Q: The target is a DUF3006 domain-containing protein from Bacillaceae.

Target sequence: MKGVLDRIEDGKYAVIIAEEVNKQFVILKDRLPNESQVSDWFDLQVEGDKIIDIQFDQLTTREKEAQIKNTRQRVQRKKTGSKFKRKK

Starting nanobody, numbered sequentially: QVQLVESGGGLVQAGGSLRLSCAASGFTGPIPYSYWYRQAPGKEREWVAAIETESGKTRYADSVKGRFTISRDNAKNTVYLQMNSLKPEDTAVYYCNVLSKIDDLNFLFYWGQGTQVTVSA

A: Every structure and outcome here reflects a model's prediction of the interface rather than an experiment.

Q: What do Phe107Trp and Leu108Asn do in the binder's CDR3?

A: The calculation disfavors them. They enlarge an aromatic ring and make its neighbor polar, but neither this variant nor the starting design is placed reliably on the target, so contacts cannot explain why.

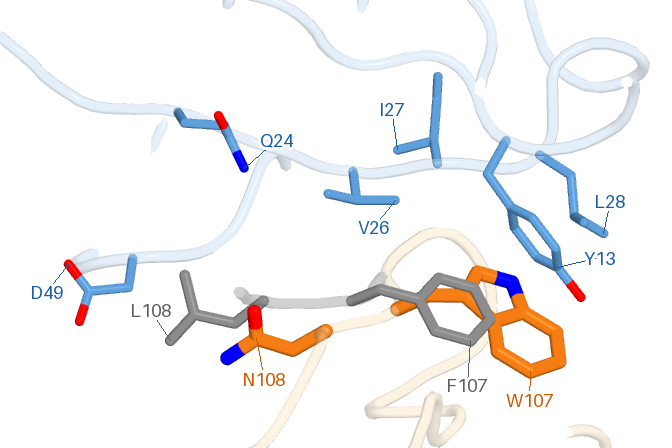
Phe107Trp and Leu108Asn near target Tyr13, Val26 and Asp49, with old side chains gray, new ones orange and target residues blue. The close-ups each come from a single predicted structure, whose polar contacts are dashed; the description keeps to bonds found in a majority of the models.

Q: And Asp104Val, in the same loop?

A: It is predicted to be deleterious. A greasy side chain replaces a negative charge, and the docking remains uncertain.

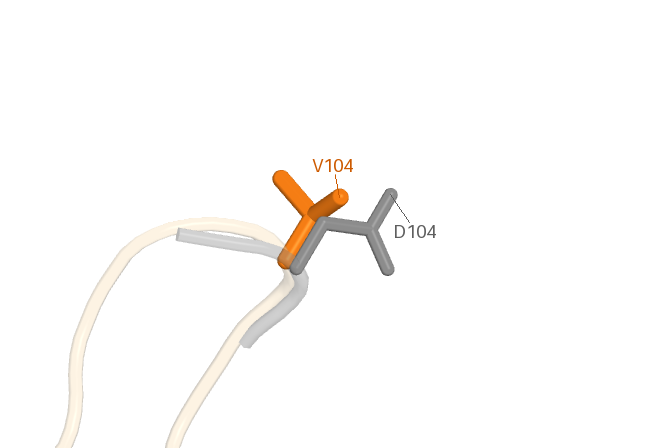
Asp104Val, with no target residue close enough to draw.

Q: How does Asn106Trp fare?

A: By the model, it is less likely to bind. The large ring offers more surface to bury than the amide, yet no dependable placement emerges.

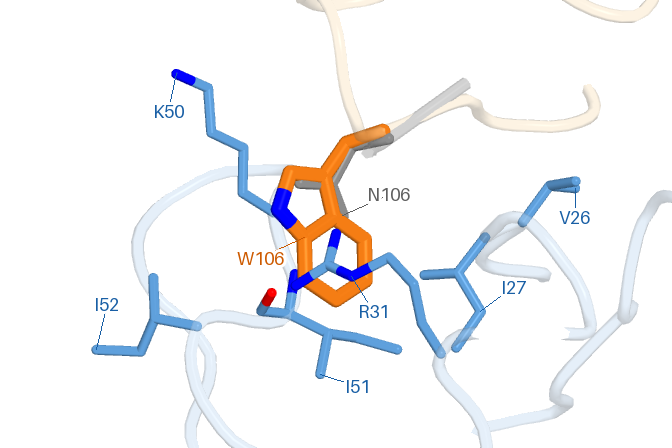
Asn106Trp near target Ile27, Arg31, Lys50 and Ile51.

Q: What about Asn106Phe with Phe107Tyr?

A: A weaker binder is expected. The pair adds a ring at 106 and a hydroxyl at 107, with no trustworthy contacts to tell their effects apart.

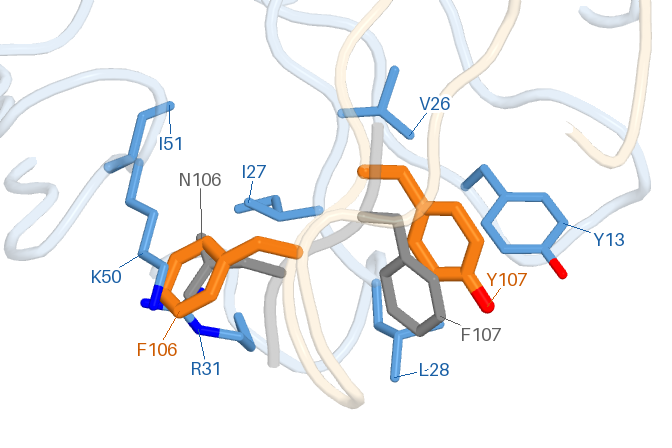
Asn106Phe and Phe107Tyr near target Tyr13, Val26, Leu28 and Lys50.

Q: The next step combines Ile102Asp and Phe109Leu in CDR3. What happens?

A: This is disfavored by the calculation. One position gains a charge and the other loses its ring, while the binding geometry stays unresolved.

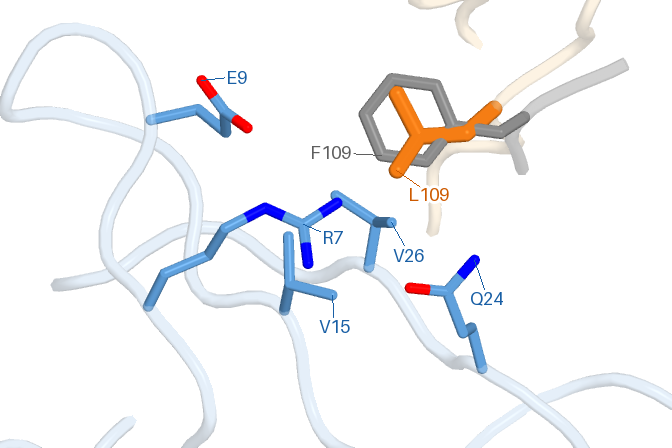
Phe109Leu near target Arg7, Glu9, Val15 and Gln24.

Q: What does Leu99Gly do at the start of CDR3?

A: The mutation is predicted to be deleterious. Glycine may loosen the loop's base, though there is no credible complex to check that against.

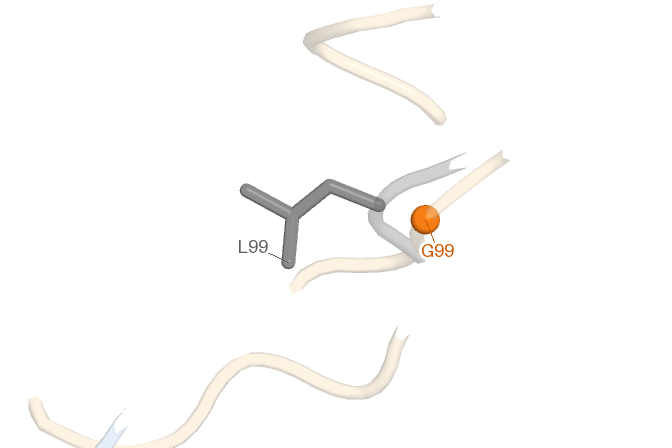
Leu99Gly, with the old binder laid onto the new pose and no target residue close enough to draw.

Q: And Phe107Ile with Leu108Met?

A: The model rates this variant less likely to bind. Both positions stay hydrophobic, the ring is lost, and the placement is still doubtful. The starting design remains the incumbent.

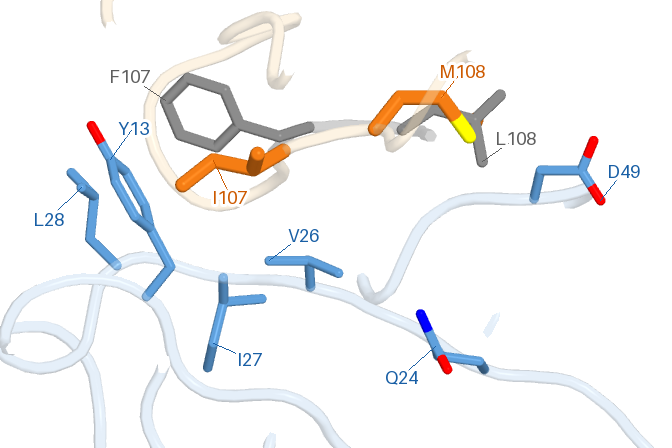
Phe107Ile and Leu108Met near target Tyr13, Val26, Leu28 and Asp49.

Q: What comes of Phe109His?

A: It is favored by the calculation and becomes the incumbent. The nanobody now docks convincingly, with His109 hydrogen bonding to target Glu9. Histidine keeps a flat ring but adds nitrogens that can donate to a carboxylate, which plausibly suits this polar spot better than phenylalanine.

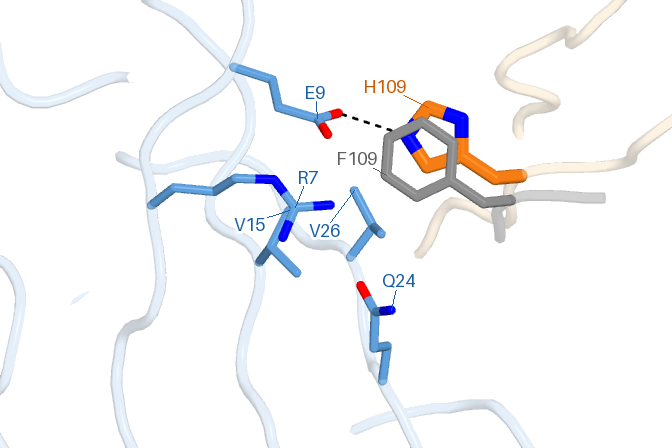
Phe109His near target Arg7, Glu9, Gln24 and Val26.

Q: How about Leu105Trp, midway along CDR3?

A: This is expected to be a stronger binder, and it is carried forward. Leucine rested only against target Arg31. Tryptophan also reaches Ile27, Leu28, Ile51, Ile52 and Ile54, and its backbone hydrogen bonds with that of Leu28. The broad ring probably helps by covering this hydrophobic patch.

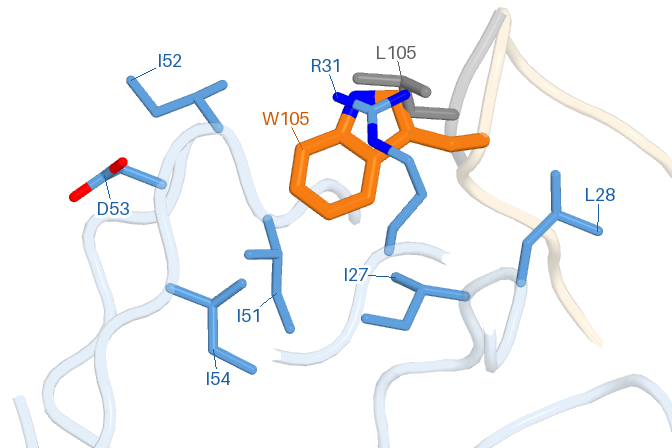
Leu105Trp near target Ile27, Leu28, Arg31, Ile51 and Ile54.

Q: What follows from Arg59Asp in CDR2 together with Asn106Ile?

A: They are predicted to be strongly deleterious. Binder Arg59 lay against target Lys87 and Lys88, while Asn106 touched Lys50 and hydrogen bonded to the backbone of Ile51. The variant no longer docks reliably. Isoleucine's side chain cannot hydrogen bond, but the charge reversal could also be responsible.

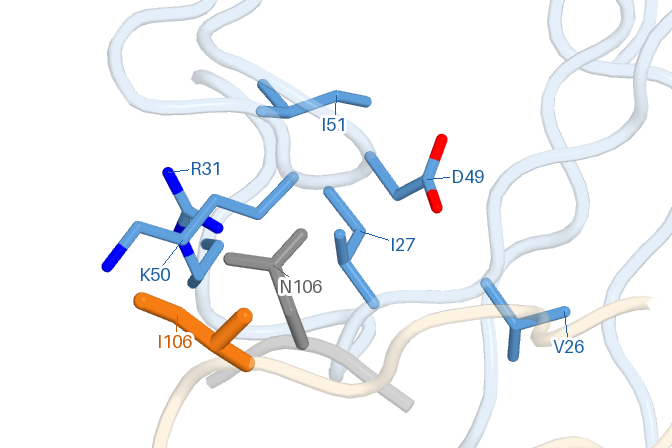
Asn106Ile near target Arg31, Lys50 and Ile51.

Q: What does Ile102Val do?

A: The calculation disfavors it. Isoleucine contacts target Asp49 and Lys50, whereas valine, one carbon shorter, reaches only Lys50. That lost contact may be the cost in this pose.

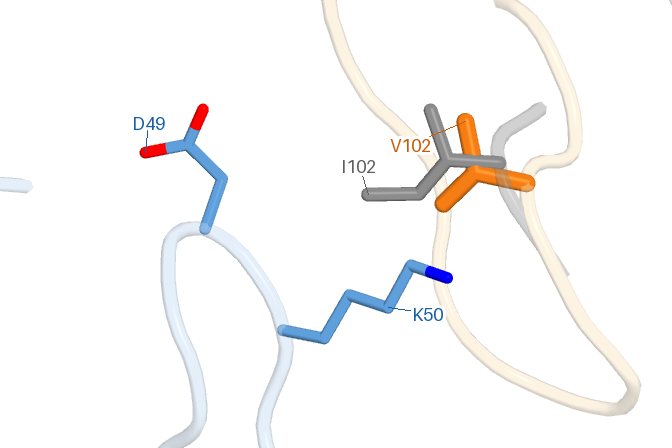
Ile102Val beside target Asp49 and Lys50.

Q: And Leu99Pro?

A: It is far less likely to bind, by the model. Leu99 sat against target Tyr13 and Val26, and with proline the docking becomes uncertain. Proline shortens the hydrophobic reach and restricts the backbone, and either could unsettle CDR3.

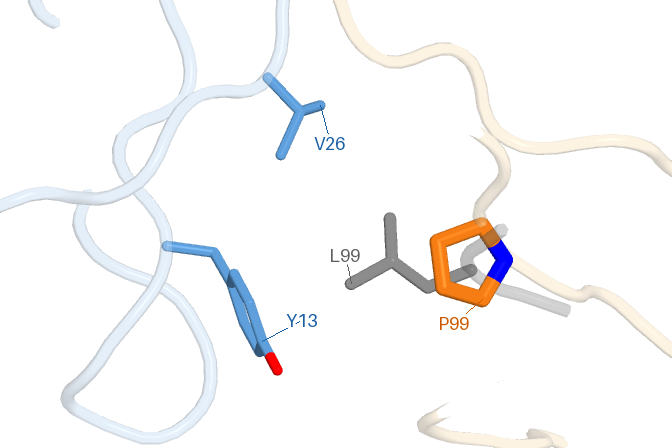
Leu99Pro near target Tyr13 and Val26, with the variant laid onto the earlier design's pose.

Q: Where does Leu108Ile lead?

A: It is predicted to be neutral, so the incumbent stays. Both isomers lean on target Asp49, suggesting that the position of the branch matters little.

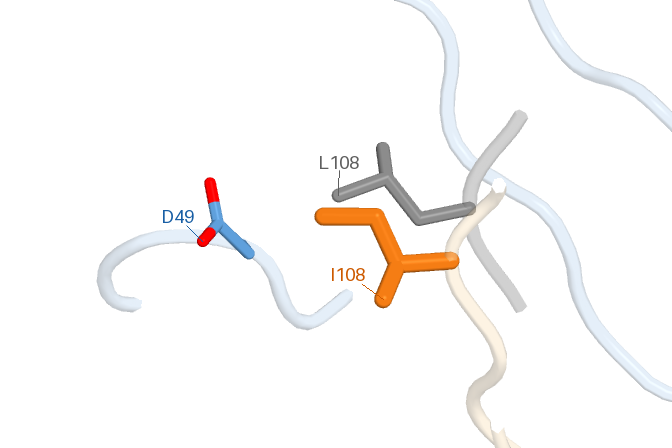
Leu108Ile beside target Asp49.

Q: What about Tyr33Leu in CDR1 with Trp105Arg?

A: The calculation finds them about level with the incumbent, which is kept. Leu33 preserves tyrosine's contacts with target Asp10 and Tyr13. Arg105 gives up the hydrophobic patch and the Leu28 bond, instead lying against target Arg31 with a hydrogen bond involving backbone, despite their like charges.

Elsewhere, binder Tyr35 moves its hydrogen bond from target Asp10 to Glu9, and binder Glu52 comes up against the similarly negative Asp10. These contacts do not readily explain why the design holds level.

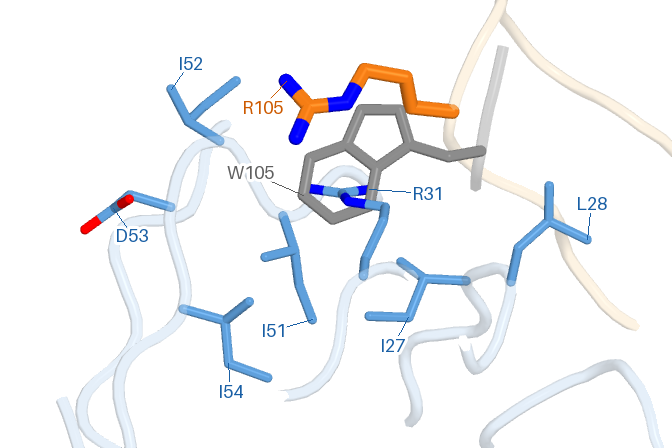
Trp105Arg near target Ile27, Leu28, Arg31 and Ile51.

Q: How do Ile102Leu and Phe107Ile fare together?

A: A much weaker binder is expected. Ile102 touched target Asp49 and Lys50. Phe107 covered Tyr13, Val26, Ile27 and Leu28, pairing its backbone with Val26. The variant has no dependable placement. Losing a ring that spans so much of the target's strand is a plausible cause, though neither mutation is isolated.

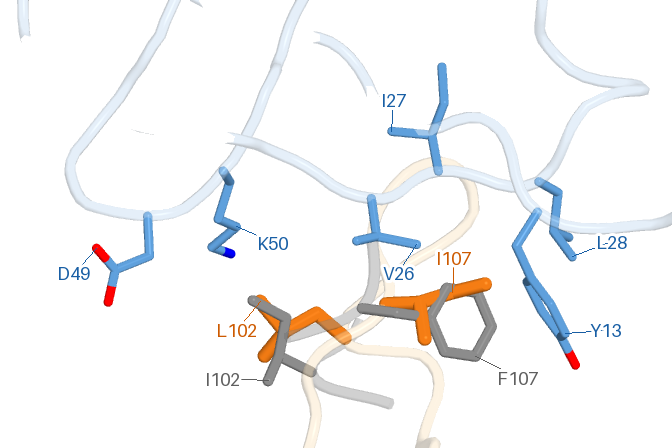
Phe107Ile and Ile102Leu near target Tyr13, Val26, Leu28 and Lys50.

Q: And Glu52Ala in CDR2 with Ile102Val?

A: The pair is predicted to be beneficial and becomes the incumbent. Glu52 formed a salt bridge with target Lys12, while alanine only grazes Asp10. Val102 again touches just Lys50.

The pose shifts. Binder Glu54 takes over the Lys12 bridge, and Tyr33 gains contact with Glu9 and a hydrogen bond to Asp10. Binder Tyr35 loses its bond to Asp10, and packing is lost between Leu99 and target Tyr13 and between Asp103 and target Lys50.

Since Ile102Val alone was disfavored, the gain points to Glu52Ala. Removing a carboxylate near the acidic Asp10 may let the binder settle better.

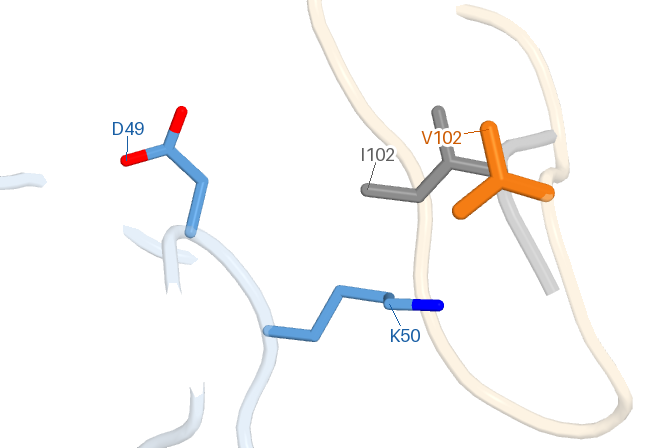
Ile102Val beside target Asp49 and Lys50.

Q: What does Leu108Ile do on this background?

A: The model sees essentially no change, and leucine stays. Either side chain still meets target Asp49.

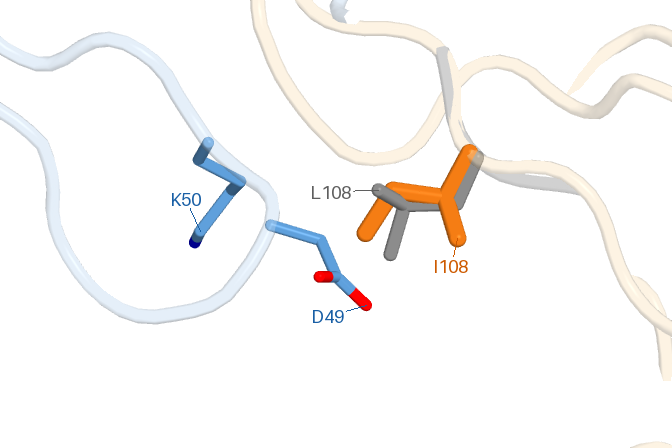
Leu108Ile near target Asp49 and Lys50.

Q: And His109Gly?

A: The calculation strongly disfavors it. In this pose His109 only brushes target Gln24, and glycine makes no lasting contact. Binder Tyr33 also loses its packing against Asp10. So faint a direct contact hardly explains the drop; histidine may support the loop's shape, which flexible glycine could not.

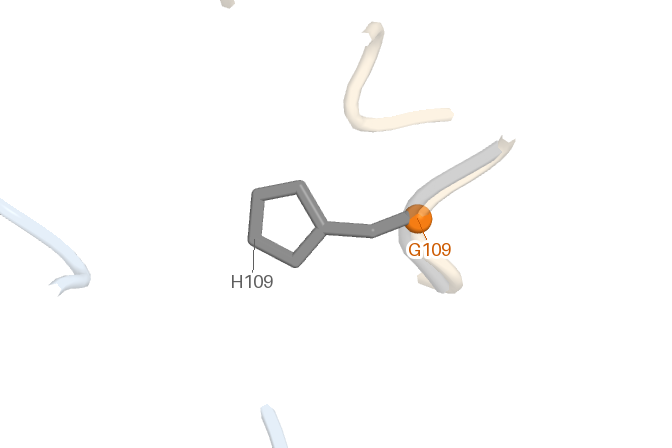
His109Gly, with the old binder laid onto the new pose and no target residue close enough to draw.

Q: Which design is best overall?

A: The one carrying Glu52Ala, Ile102Val, Leu105Trp and Phe109His. It has a confidently modelled interface and is predicted to be far more likely to bind than the start.

Its sequence: QVQLVESGGGLVQAGGSLRLSCAASGFTGPIPYSYWYRQAPGKEREWVAAIATESGKTRYADSVKGRFTISRDNAKNTVYLQMNSLKPEDTAVYYCNVLSKVDDWNFLHYWGQGTQVTVSA

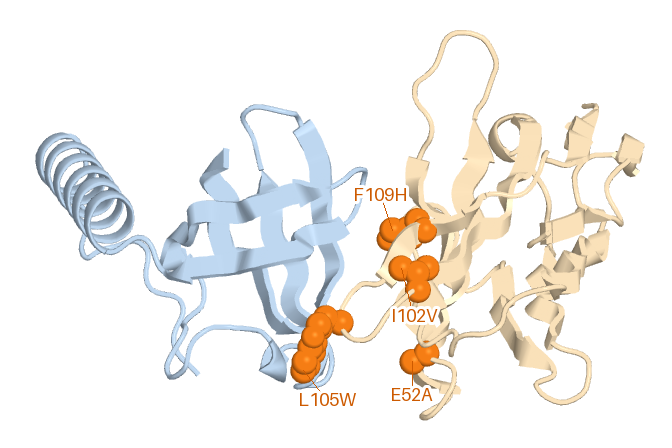
The whole final complex, with the target pale blue, the binder pale orange and side chains that differ from the start as orange spheres.

Q: What does this target want from a binder?

A: The predictions favor a CDR3 that pairs its backbone with the target's strand at Val26 and Leu28, through binder Phe107 and Trp105. Large rings suit both positions, and hydrophobic Leu99 adds contact with Val26. Arginine at 105 is tolerated, at least alongside Leu33.

Around target Asp49, Lys50 and Ile51, the favored design uses Asn106 for a hydrogen bond to the Ile51 backbone, Asp103 for a salt bridge to Lys50, and aliphatic residues at 102 and 108. At the charged patch, binder Arg59 pairs with Glu9, Glu54 pairs with Lys12, and Tyr33 hydrogen bonds to Asp10 while joining Pro32 against Tyr13. Alanine is preferred to glutamate at 52, and histidine to phenylalanine at 109.

The predictions argue against glycine at 99 or 109 and proline at 99. Hydrophobic replacements for Asn106 and substitutions of Phe107 also look risky, although most of that evidence comes from paired mutations.